A lone tryptophan, flanked by a leucine and a histidine, lies in one strand of the target site, with two lysines in the adjoining loop. The target is a bacterial zinc finger CHC2-type domain-containing protein from Pseudomonadota, possibly just one domain of it. The binder is a nanobody of 113 residues.

Target sequence: MARIPDDELNRLKSEISVQRLAEAAGIELKRHGADLIGLCPFHDDHEPSLVISPKKNLWHCLGACQTGGSVIDWVMKREGISFRHAVERLRTDVSSLSR

Starting nanobody: QVQLQESGGGLVQAGGSLRLSCAASGNTDLTDLMGWYRQAPGKEREFVAAITRGGLTGYADSVKGRFTISRDNAKNTVYLQMNSLKPEDTAVYYCASLFDGYWGQGTQVTVSS

Co-folded model of the target and the binder:
Amino acid sequence: MARIPDDELNRLKSEISVQRLAEAAGIELKRHGADLIGLCPFHDDHEPSLVISPKKNLWHCLGACQTGGSVIDWVMKREGISFRHAVERLRTDVSSLSR
Amino acid sequence: QVQLQESGGGLVQAGGSLRLSCAASGNTDLTDLMGWYRQAPGKEREFVAAITRGGLTGYADSVKGRFTISRDNAKNTVYLQMNSLKPEDTAVYYCASLFDGYWGQGTQVTVSS
């Protein structure tokens, strides 16, 4: 499979906000210093374990799933799809990711 | 770039305590989410605990109630207080910058019965 150019990956990571994707998915986020916290959507969570850095545009779960990354990693985990397919989703239809 | 230096490991009897330290130097903007992992011989590296700059913590079930992660932001240092140690806690403990993927060299903790 051909490598996706670094410039394109950087563009997606700069143009698409993890915070916005999380809010669009219905996650309630609270301010926690420079970070945002909320319930992780990727496991059954009764305490806040999702951490989002708006400055770095990165996320991480401190709970059961112990995973994180960029908006690309978010879509991969949310949709259960490959890196390539997640990039395609982000290029073409960001609004459908709110589900 | 951030450099992470662990210290405080050693040999301790079961039921004992140790306190690990992780000093961060360089670009400390890369320390917003810090954590501890461990790896026993022949096993996969496993999560132990993590802490945000604001003090939100998370723990593996196997260490909840026995280990406490904390940090001193002025010193750019993260701590792991390990109480009620068991032989199964024996491992190399690694400090990590979770958002940014930086790792320390590790410090050995050995718990003897």

Every structure here is computed, and every binding outcome is estimated from those structures rather than measured. Numbering runs sequentially along each chain, not by an antibody scheme. Each variant is compared with the parent sequence, the best design up to that point.

At the start, the binder's CDR3 lays Phe99 across target Val51, Ser53, Leu58, Trp59 and His60, with Leu98 also against that histidine. Binder Asp32 (CDR1) and Asp100 (CDR3) form salt bridges with target Lys56. In CDR2, Leu56 rests on target His32, Ile37 and Leu62.

## Variant 1: positions 56 and 100

With p.Leu56Ile in CDR2 and p.Asp100Tyr in CDR3, predicted affinity is far lower. No reliable bound arrangement emerges. Isoleucine branches closer to the backbone than leucine and may fit differently against target Ile37, while tyrosine lacks the charge that paired with target Lys56. Either could be responsible, and neither is kept.

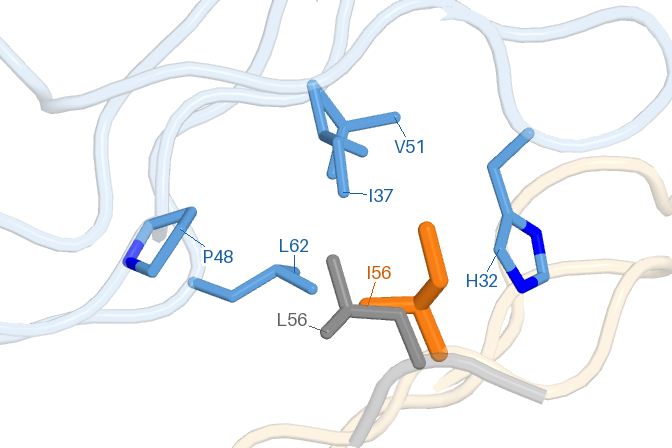
Close-up of p.Leu56Ile near target His32, Ile37 and Leu62, with the old side chain gray, the new one orange and target residues blue. In every panel, a dashed line is a polar contact in that particular model; only those that persist from model to model count as bonds in the text.

## Variant 2: position 54

The CDR2 replacement p.Gly54Asp greatly improves predicted binding. Glycine only grazes target His32, whereas aspartate lies against target Gly33 and hydrogen-bonds to the backbone of Ala34. Binder Asp32 also gains a salt bridge to target Lys55. These gains apparently outweigh the nearby negative charge of target Asp35 and some lost contacts at binder Thr52 and Leu56. This becomes the parent sequence.

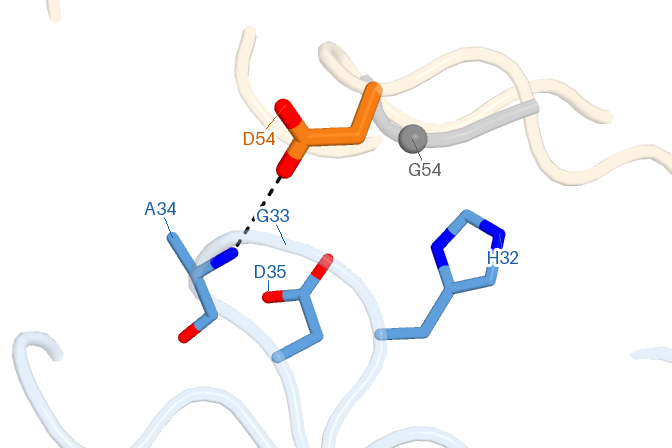
p.Gly54Asp beside target His32, Gly33, Ala34 and Asp35.

## Variant 3: position 100

Predicted binding is essentially unchanged by p.Asp100Glu in CDR3. The longer acid keeps the salt bridge to target Lys56, whose flexible side chain can probably accommodate either length. Binder Ala50 gains contact with target Leu62, while Phe99 loses contact with target Lys56. The parent sequence keeps aspartate.

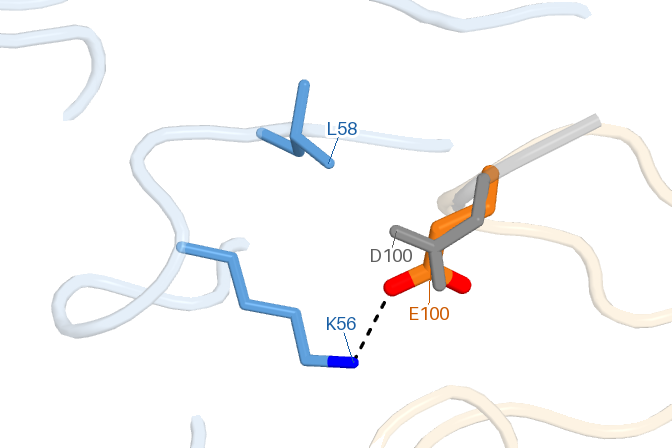
p.Asp100Glu with target Lys56 and Leu58.

## Variant 4: position 98

Introducing p.Leu98Asn in CDR3 lowers predicted affinity. Asparagine still sits against target His60, but a polar amide is probably a poorer partner for the ring than leucine's hydrocarbon. The bridge from binder Asp32 to target Lys55 also disappears. Leucine stays.

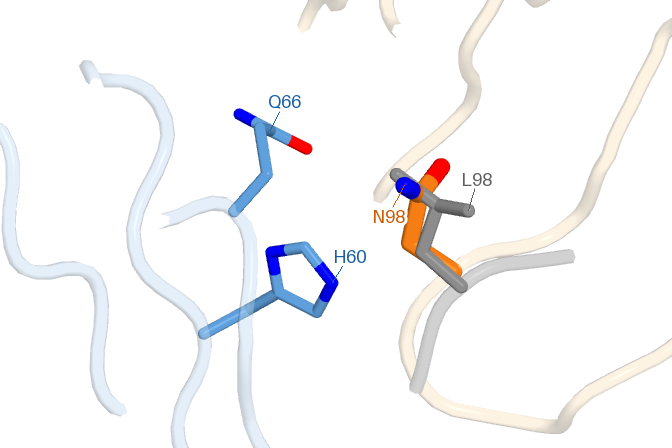
p.Leu98Asn near target His60 and Gln66.

## Variant 5: positions 30 and 52

Together, p.Leu30Glu in CDR1 and p.Thr52Pro in CDR2 reduce predicted binding. Both positions are peripheral before and after, and the new glutamate makes no salt bridge with nearby target Lys56. Elsewhere, binder Leu33 trades target His60 and Leu62 for Val51, and binder Asp32 loses its bridge to target Lys56. New contacts from framework Tyr37 evidently do not compensate. The loss cannot be assigned to one replacement, and both are dropped.

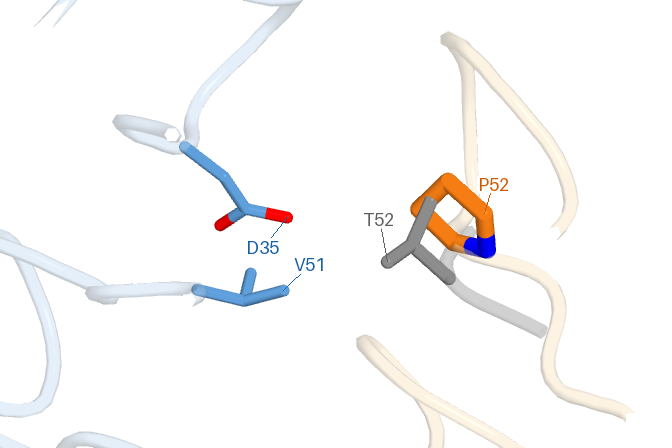
p.Thr52Pro near target Asp35 and Val51.

## Variant 6: positions 99 and 100

Predicted affinity falls steeply when CDR3 carries p.Phe99Ala and p.Asp100Arg. The complex can no longer be modelled with confidence. Alanine removes a ring that touches five target residues, and arginine puts a positive charge where an acid paired with target Lys56. Both are plausible causes, so the pair is rejected with the blame undivided.

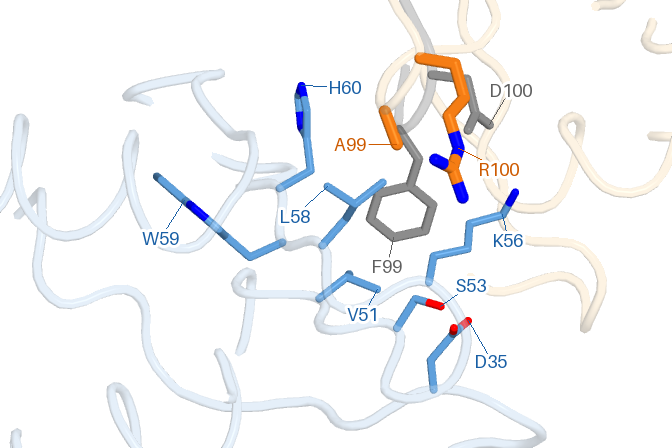
p.Phe99Ala and p.Asp100Arg laid onto the parent's pose, near target Lys56, Leu58, Trp59 and His60.

## Variant 7: position 52

For p.Thr52Val in CDR2, predicted binding is greatly reduced. Valine resembles threonine in shape, with a methyl in place of the hydroxyl, and makes fuller contact with target Val51. However, binder Asp54 moves its hydrogen bond from the backbone of target Ala34 to Gly33, and binder Asp32 loses its bridge to target Lys55. Threonine may matter by positioning its loop, and it is retained.

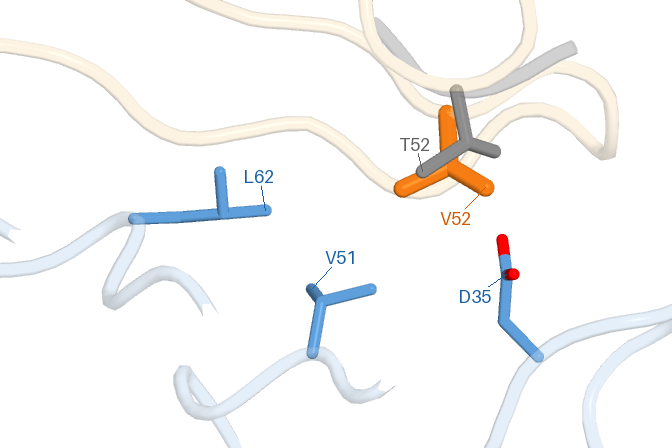
p.Thr52Val with target Asp35, Val51 and Leu62.

## Variant 8: position 29

The CDR1 replacement p.Asp29Glu leaves predicted affinity about level. This position hydrogen-bonds to target Lys56 through its own backbone, which glutamate does equally well. Binder Leu56 loses contact with target Ile37 at no evident cost. The parent sequence stands.

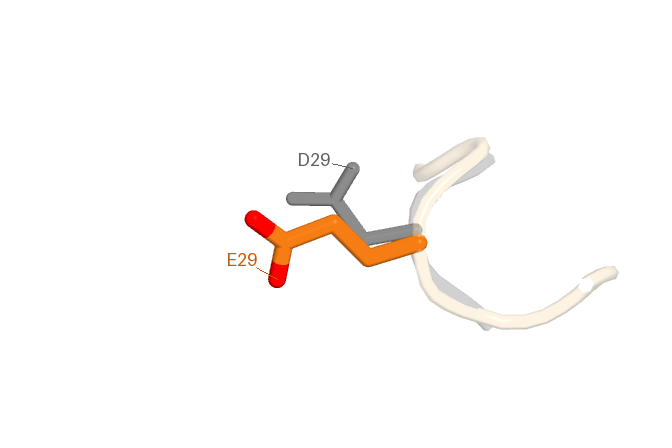
p.Asp29Glu, with no target residue close enough to be drawn.

## Variant 9: position 54

Predicted affinity is lower with p.Asp54Asn in CDR2. Removing a negative charge near target Asp35 might seem helpful, but asparagine gives up the contacts with target Gly33 and Ala34 and settles against His32. Binder Asp32 loses target Lys55, and Thr52 and Leu56 recover their starting contacts. The interface largely reverts to its glycine-era pattern, suggesting that the carboxylate itself matters. Aspartate remains.

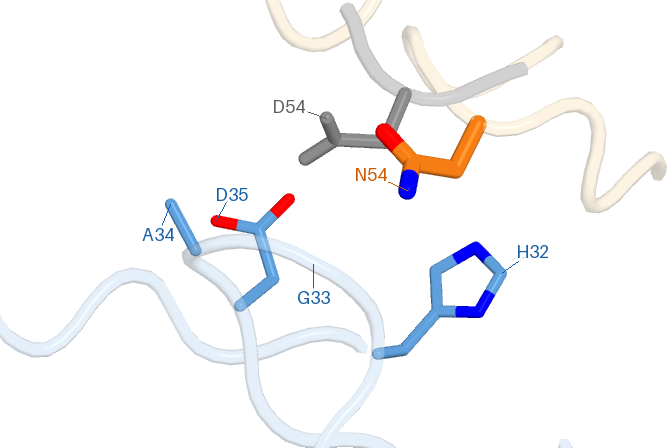
p.Asp54Asn alongside target His32, Gly33, Ala34 and Asp35.

## Variant 10: positions 58 and 98

Combining p.Gly58Ser in CDR2 with p.Leu98Glu in CDR3 reduces predicted binding. Serine reaches the backbone of target Leu62 with a hydrogen bond that glycine lacked, and glutamate adds one to target His60. Meanwhile binder Asp32 loses its bridge to target Lys55. Polar groups must shed water to make such bonds, so these may bring little net gain. The two effects are not separated, and neither replacement is carried forward.

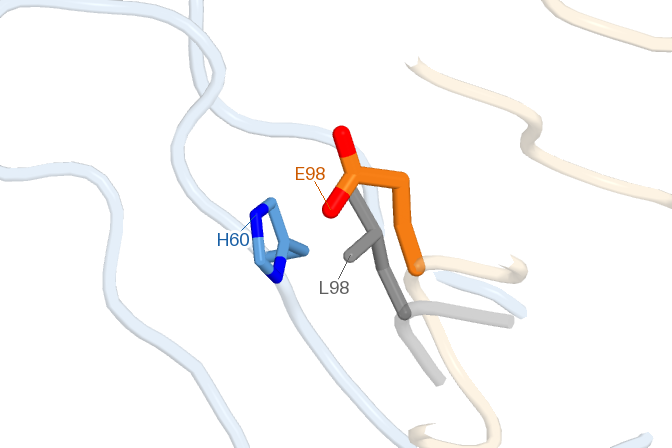
p.Leu98Glu beside target His60.

## Variant 11: position 56

With p.Leu56Glu in CDR2, predicted affinity is much lower. Glutamate keeps leucine's contact with target Ile37 and adds a hydrogen bond to target His32, but the bridge from binder Asp32 to target Lys55 is lost. Placing a charge against a hydrophobic patch probably costs more than the bond repays. The variant is discarded.

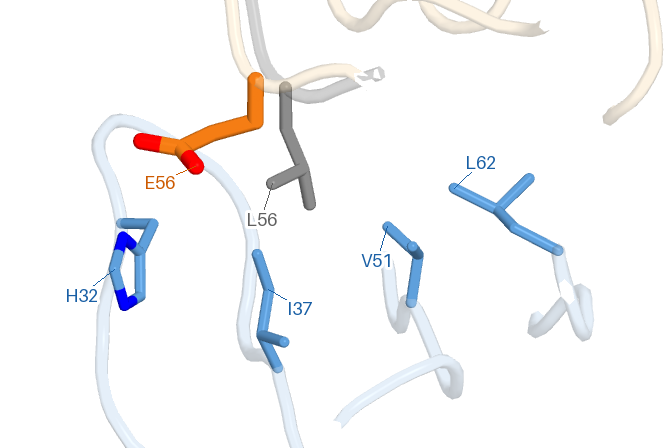
p.Leu56Glu among target His32, Ile37, Val51 and Leu62.

## Variant 12: position 99

On its own, p.Phe99Val in CDR3 sharply reduces predicted binding. No dependable pose is found. Valine is hydrophobic, but presumably too short to cover the surface that phenylalanine spans across target Ser53, Lys56, Leu58, Trp59 and His60. This isolates position 99 as critical, and phenylalanine stays.

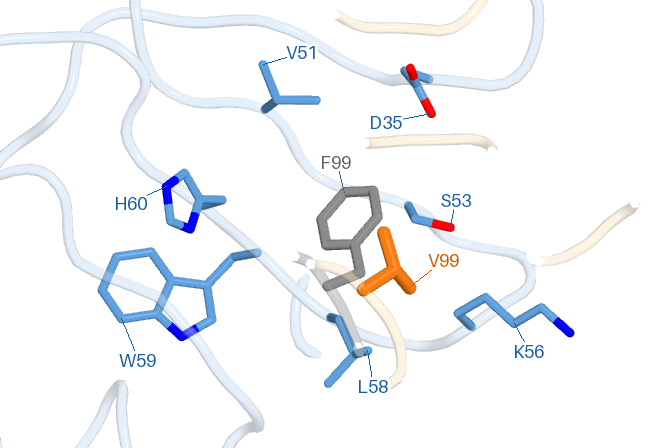
p.Phe99Val near target Ser53, Lys56, Leu58, Trp59 and His60.

## Variant 13: positions 30 and 100

Predicted binding is improved by p.Leu30Tyr in CDR1 together with p.Asp100Glu in CDR3. Glutamate preserves the salt bridge to target Lys56, and binder Ala50 gains contact with target Leu62, both as in variant 3. Since that variant is neutral, the gain probably comes from tyrosine or from the combination. Like leucine, though, tyrosine only brushes target Lys56, so the contacts do not explain it. Both replacements enter the parent sequence.

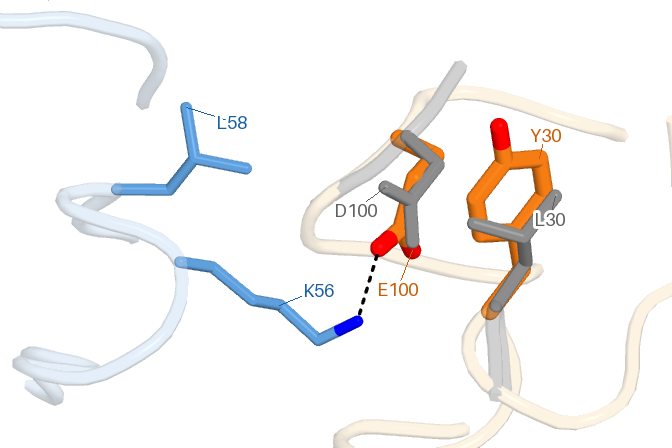
p.Asp100Glu and p.Leu30Tyr, with target Lys56 and Leu58.

## Variant 14: position 52

The CDR2 replacement p.Thr52Arg gives far lower predicted affinity. Where threonine makes only glancing contacts, arginine forms a salt bridge with target Asp35 and a hydrogen bond to the backbone of target His32. But binder Asp54 loses its hold on target Gly33 and Ala34, and framework Tyr37 loses a hydrogen bond to target Gln66. As with valine, disturbing Asp54 appears costly. Threonine is kept.

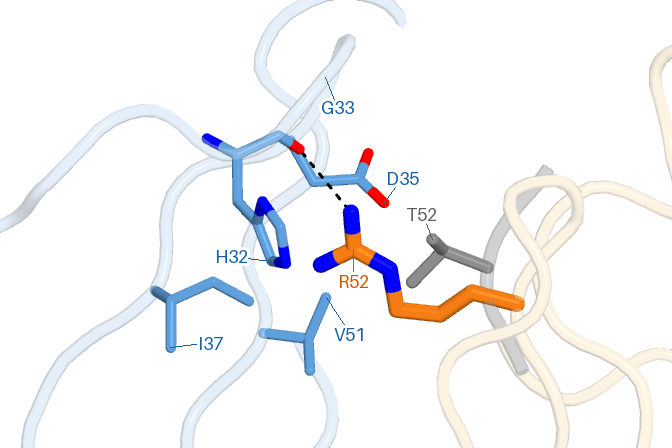
p.Thr52Arg near target His32, Gly33 and Asp35.

## Variant 15: position 98

Under p.Leu98Gly in CDR3, predicted binding is reduced. A backbone hydrogen bond to target His60 takes the place of side-chain packing, and binder Ala50 loses contact with target Leu62. Along with the asparagine result, this suggests that the histidine is best met by nonpolar bulk. Glycine may also loosen the loop. The parent sequence holds.

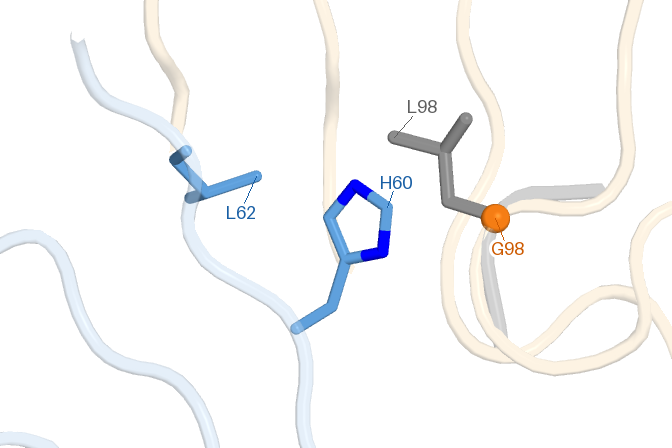
p.Leu98Gly with target His60 and Leu62.

## Variant 16: positions 98 and 99

Pairing p.Leu98Ile with p.Phe99Leu in CDR3 makes predicted affinity much lower. Although both side chains remain hydrophobic, no convincing complex is obtained. Losing the flat ring beside target Trp59 and His60 would fit the valine result, but isoleucine's branching may contribute too. Neither is adopted.

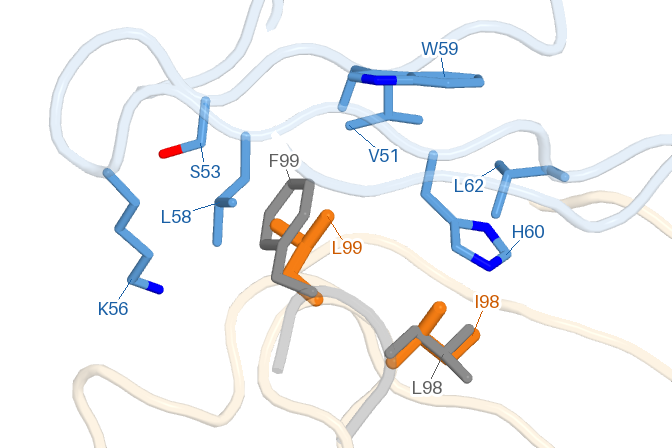
p.Phe99Leu and p.Leu98Ile near target Leu58, Trp59, His60 and Leu62.

## Variant 17: position 56

Predicted affinity is higher with p.Leu56Phe in CDR2. Leucine touches target His32 and Ile37 in the parent, and phenylalanine extends that coverage to Val51 and Leu62. Framework Phe47 also gains contact with target Leu62. The broader ring seems to fill the largely hydrophobic patch that suited glutamate poorly. This is the new parent sequence.

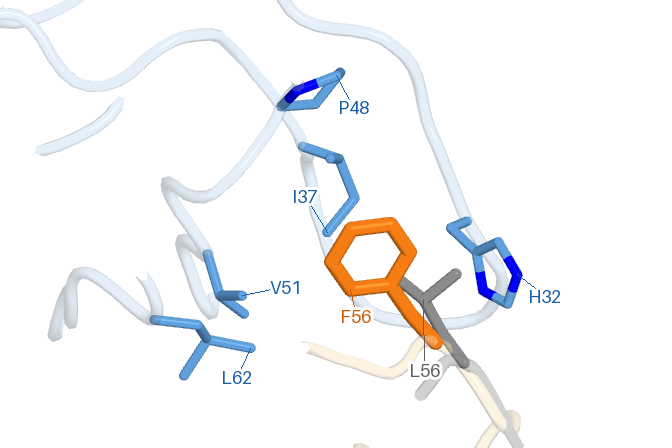
p.Leu56Phe among target His32, Ile37, Val51 and Leu62.

## Variant 18: position 29

After p.Asp29Tyr in CDR1, predicted binding is much the same. The backbone hydrogen bond to target Lys56 persists, and the ring adds contacts with target Lys55 and Lys56 without clear benefit. As with glutamate, side-chain identity seems to matter little here. Aspartate stays.

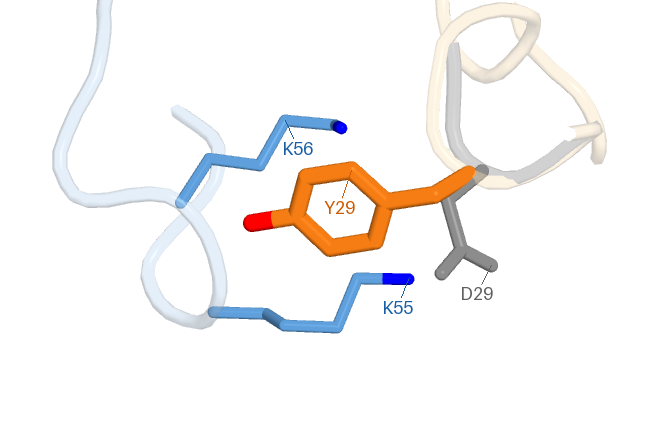
p.Asp29Tyr beside target Lys55 and Lys56.

## The resulting design

The best design overall is variant 17, carrying p.Leu30Tyr, p.Gly54Asp, p.Leu56Phe and p.Asp100Glu. Its predicted affinity is far higher than the starting nanobody's, and its interface is modelled with confidence.

Final nanobody: QVQLQESGGGLVQAGGSLRLSCAASGNTDYTDLMGWYRQAPGKEREFVAAITRDGFTGYADSVKGRFTISRDNAKNTVYLQMNSLKPEDTAVYYCASLFEGYWGQGTQVTVSS

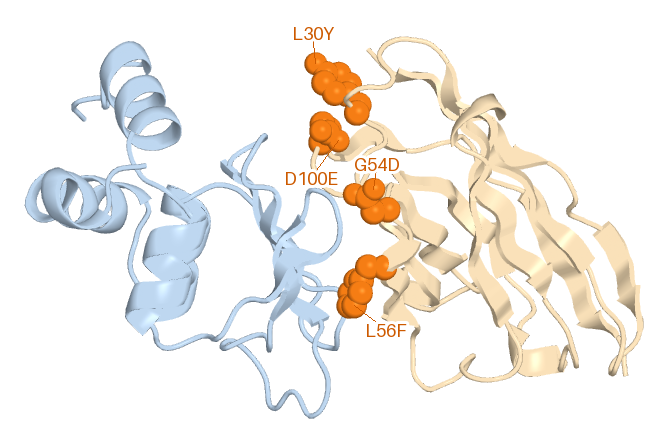
The whole final complex, with the target pale blue, the binder pale orange and side chains that differ from the start as orange spheres.

## What this target wants

The predictions favor two aromatic anchors on the binder: Phe99 against target Leu58, Trp59 and His60, and Phe56 over target His32, Ile37, Val51 and Leu62. Leucine at binder position 98 adds nonpolar cover for target His60.

Among polar contacts, they favor binder Asp54 at the backbone of target Ala34, with threonine retained at binder position 52. The target's lysines are met by acids: binder Asp32 bridges Lys55 and Lys56, and either aspartate or glutamate at binder position 100 pairs with Lys56. Binder position 29 is tolerant, while Tyr30 appears helpful for unclear reasons.

The predictions argue against shrinking binder Phe99, putting an acid at 56, making 98 polar or tiny, and replacing Thr52 or Asp54. A new hydrogen bond or salt bridge is expected to be a poor trade when it sacrifices nonpolar packing or disrupts the contacts of binder Asp32 and Asp54.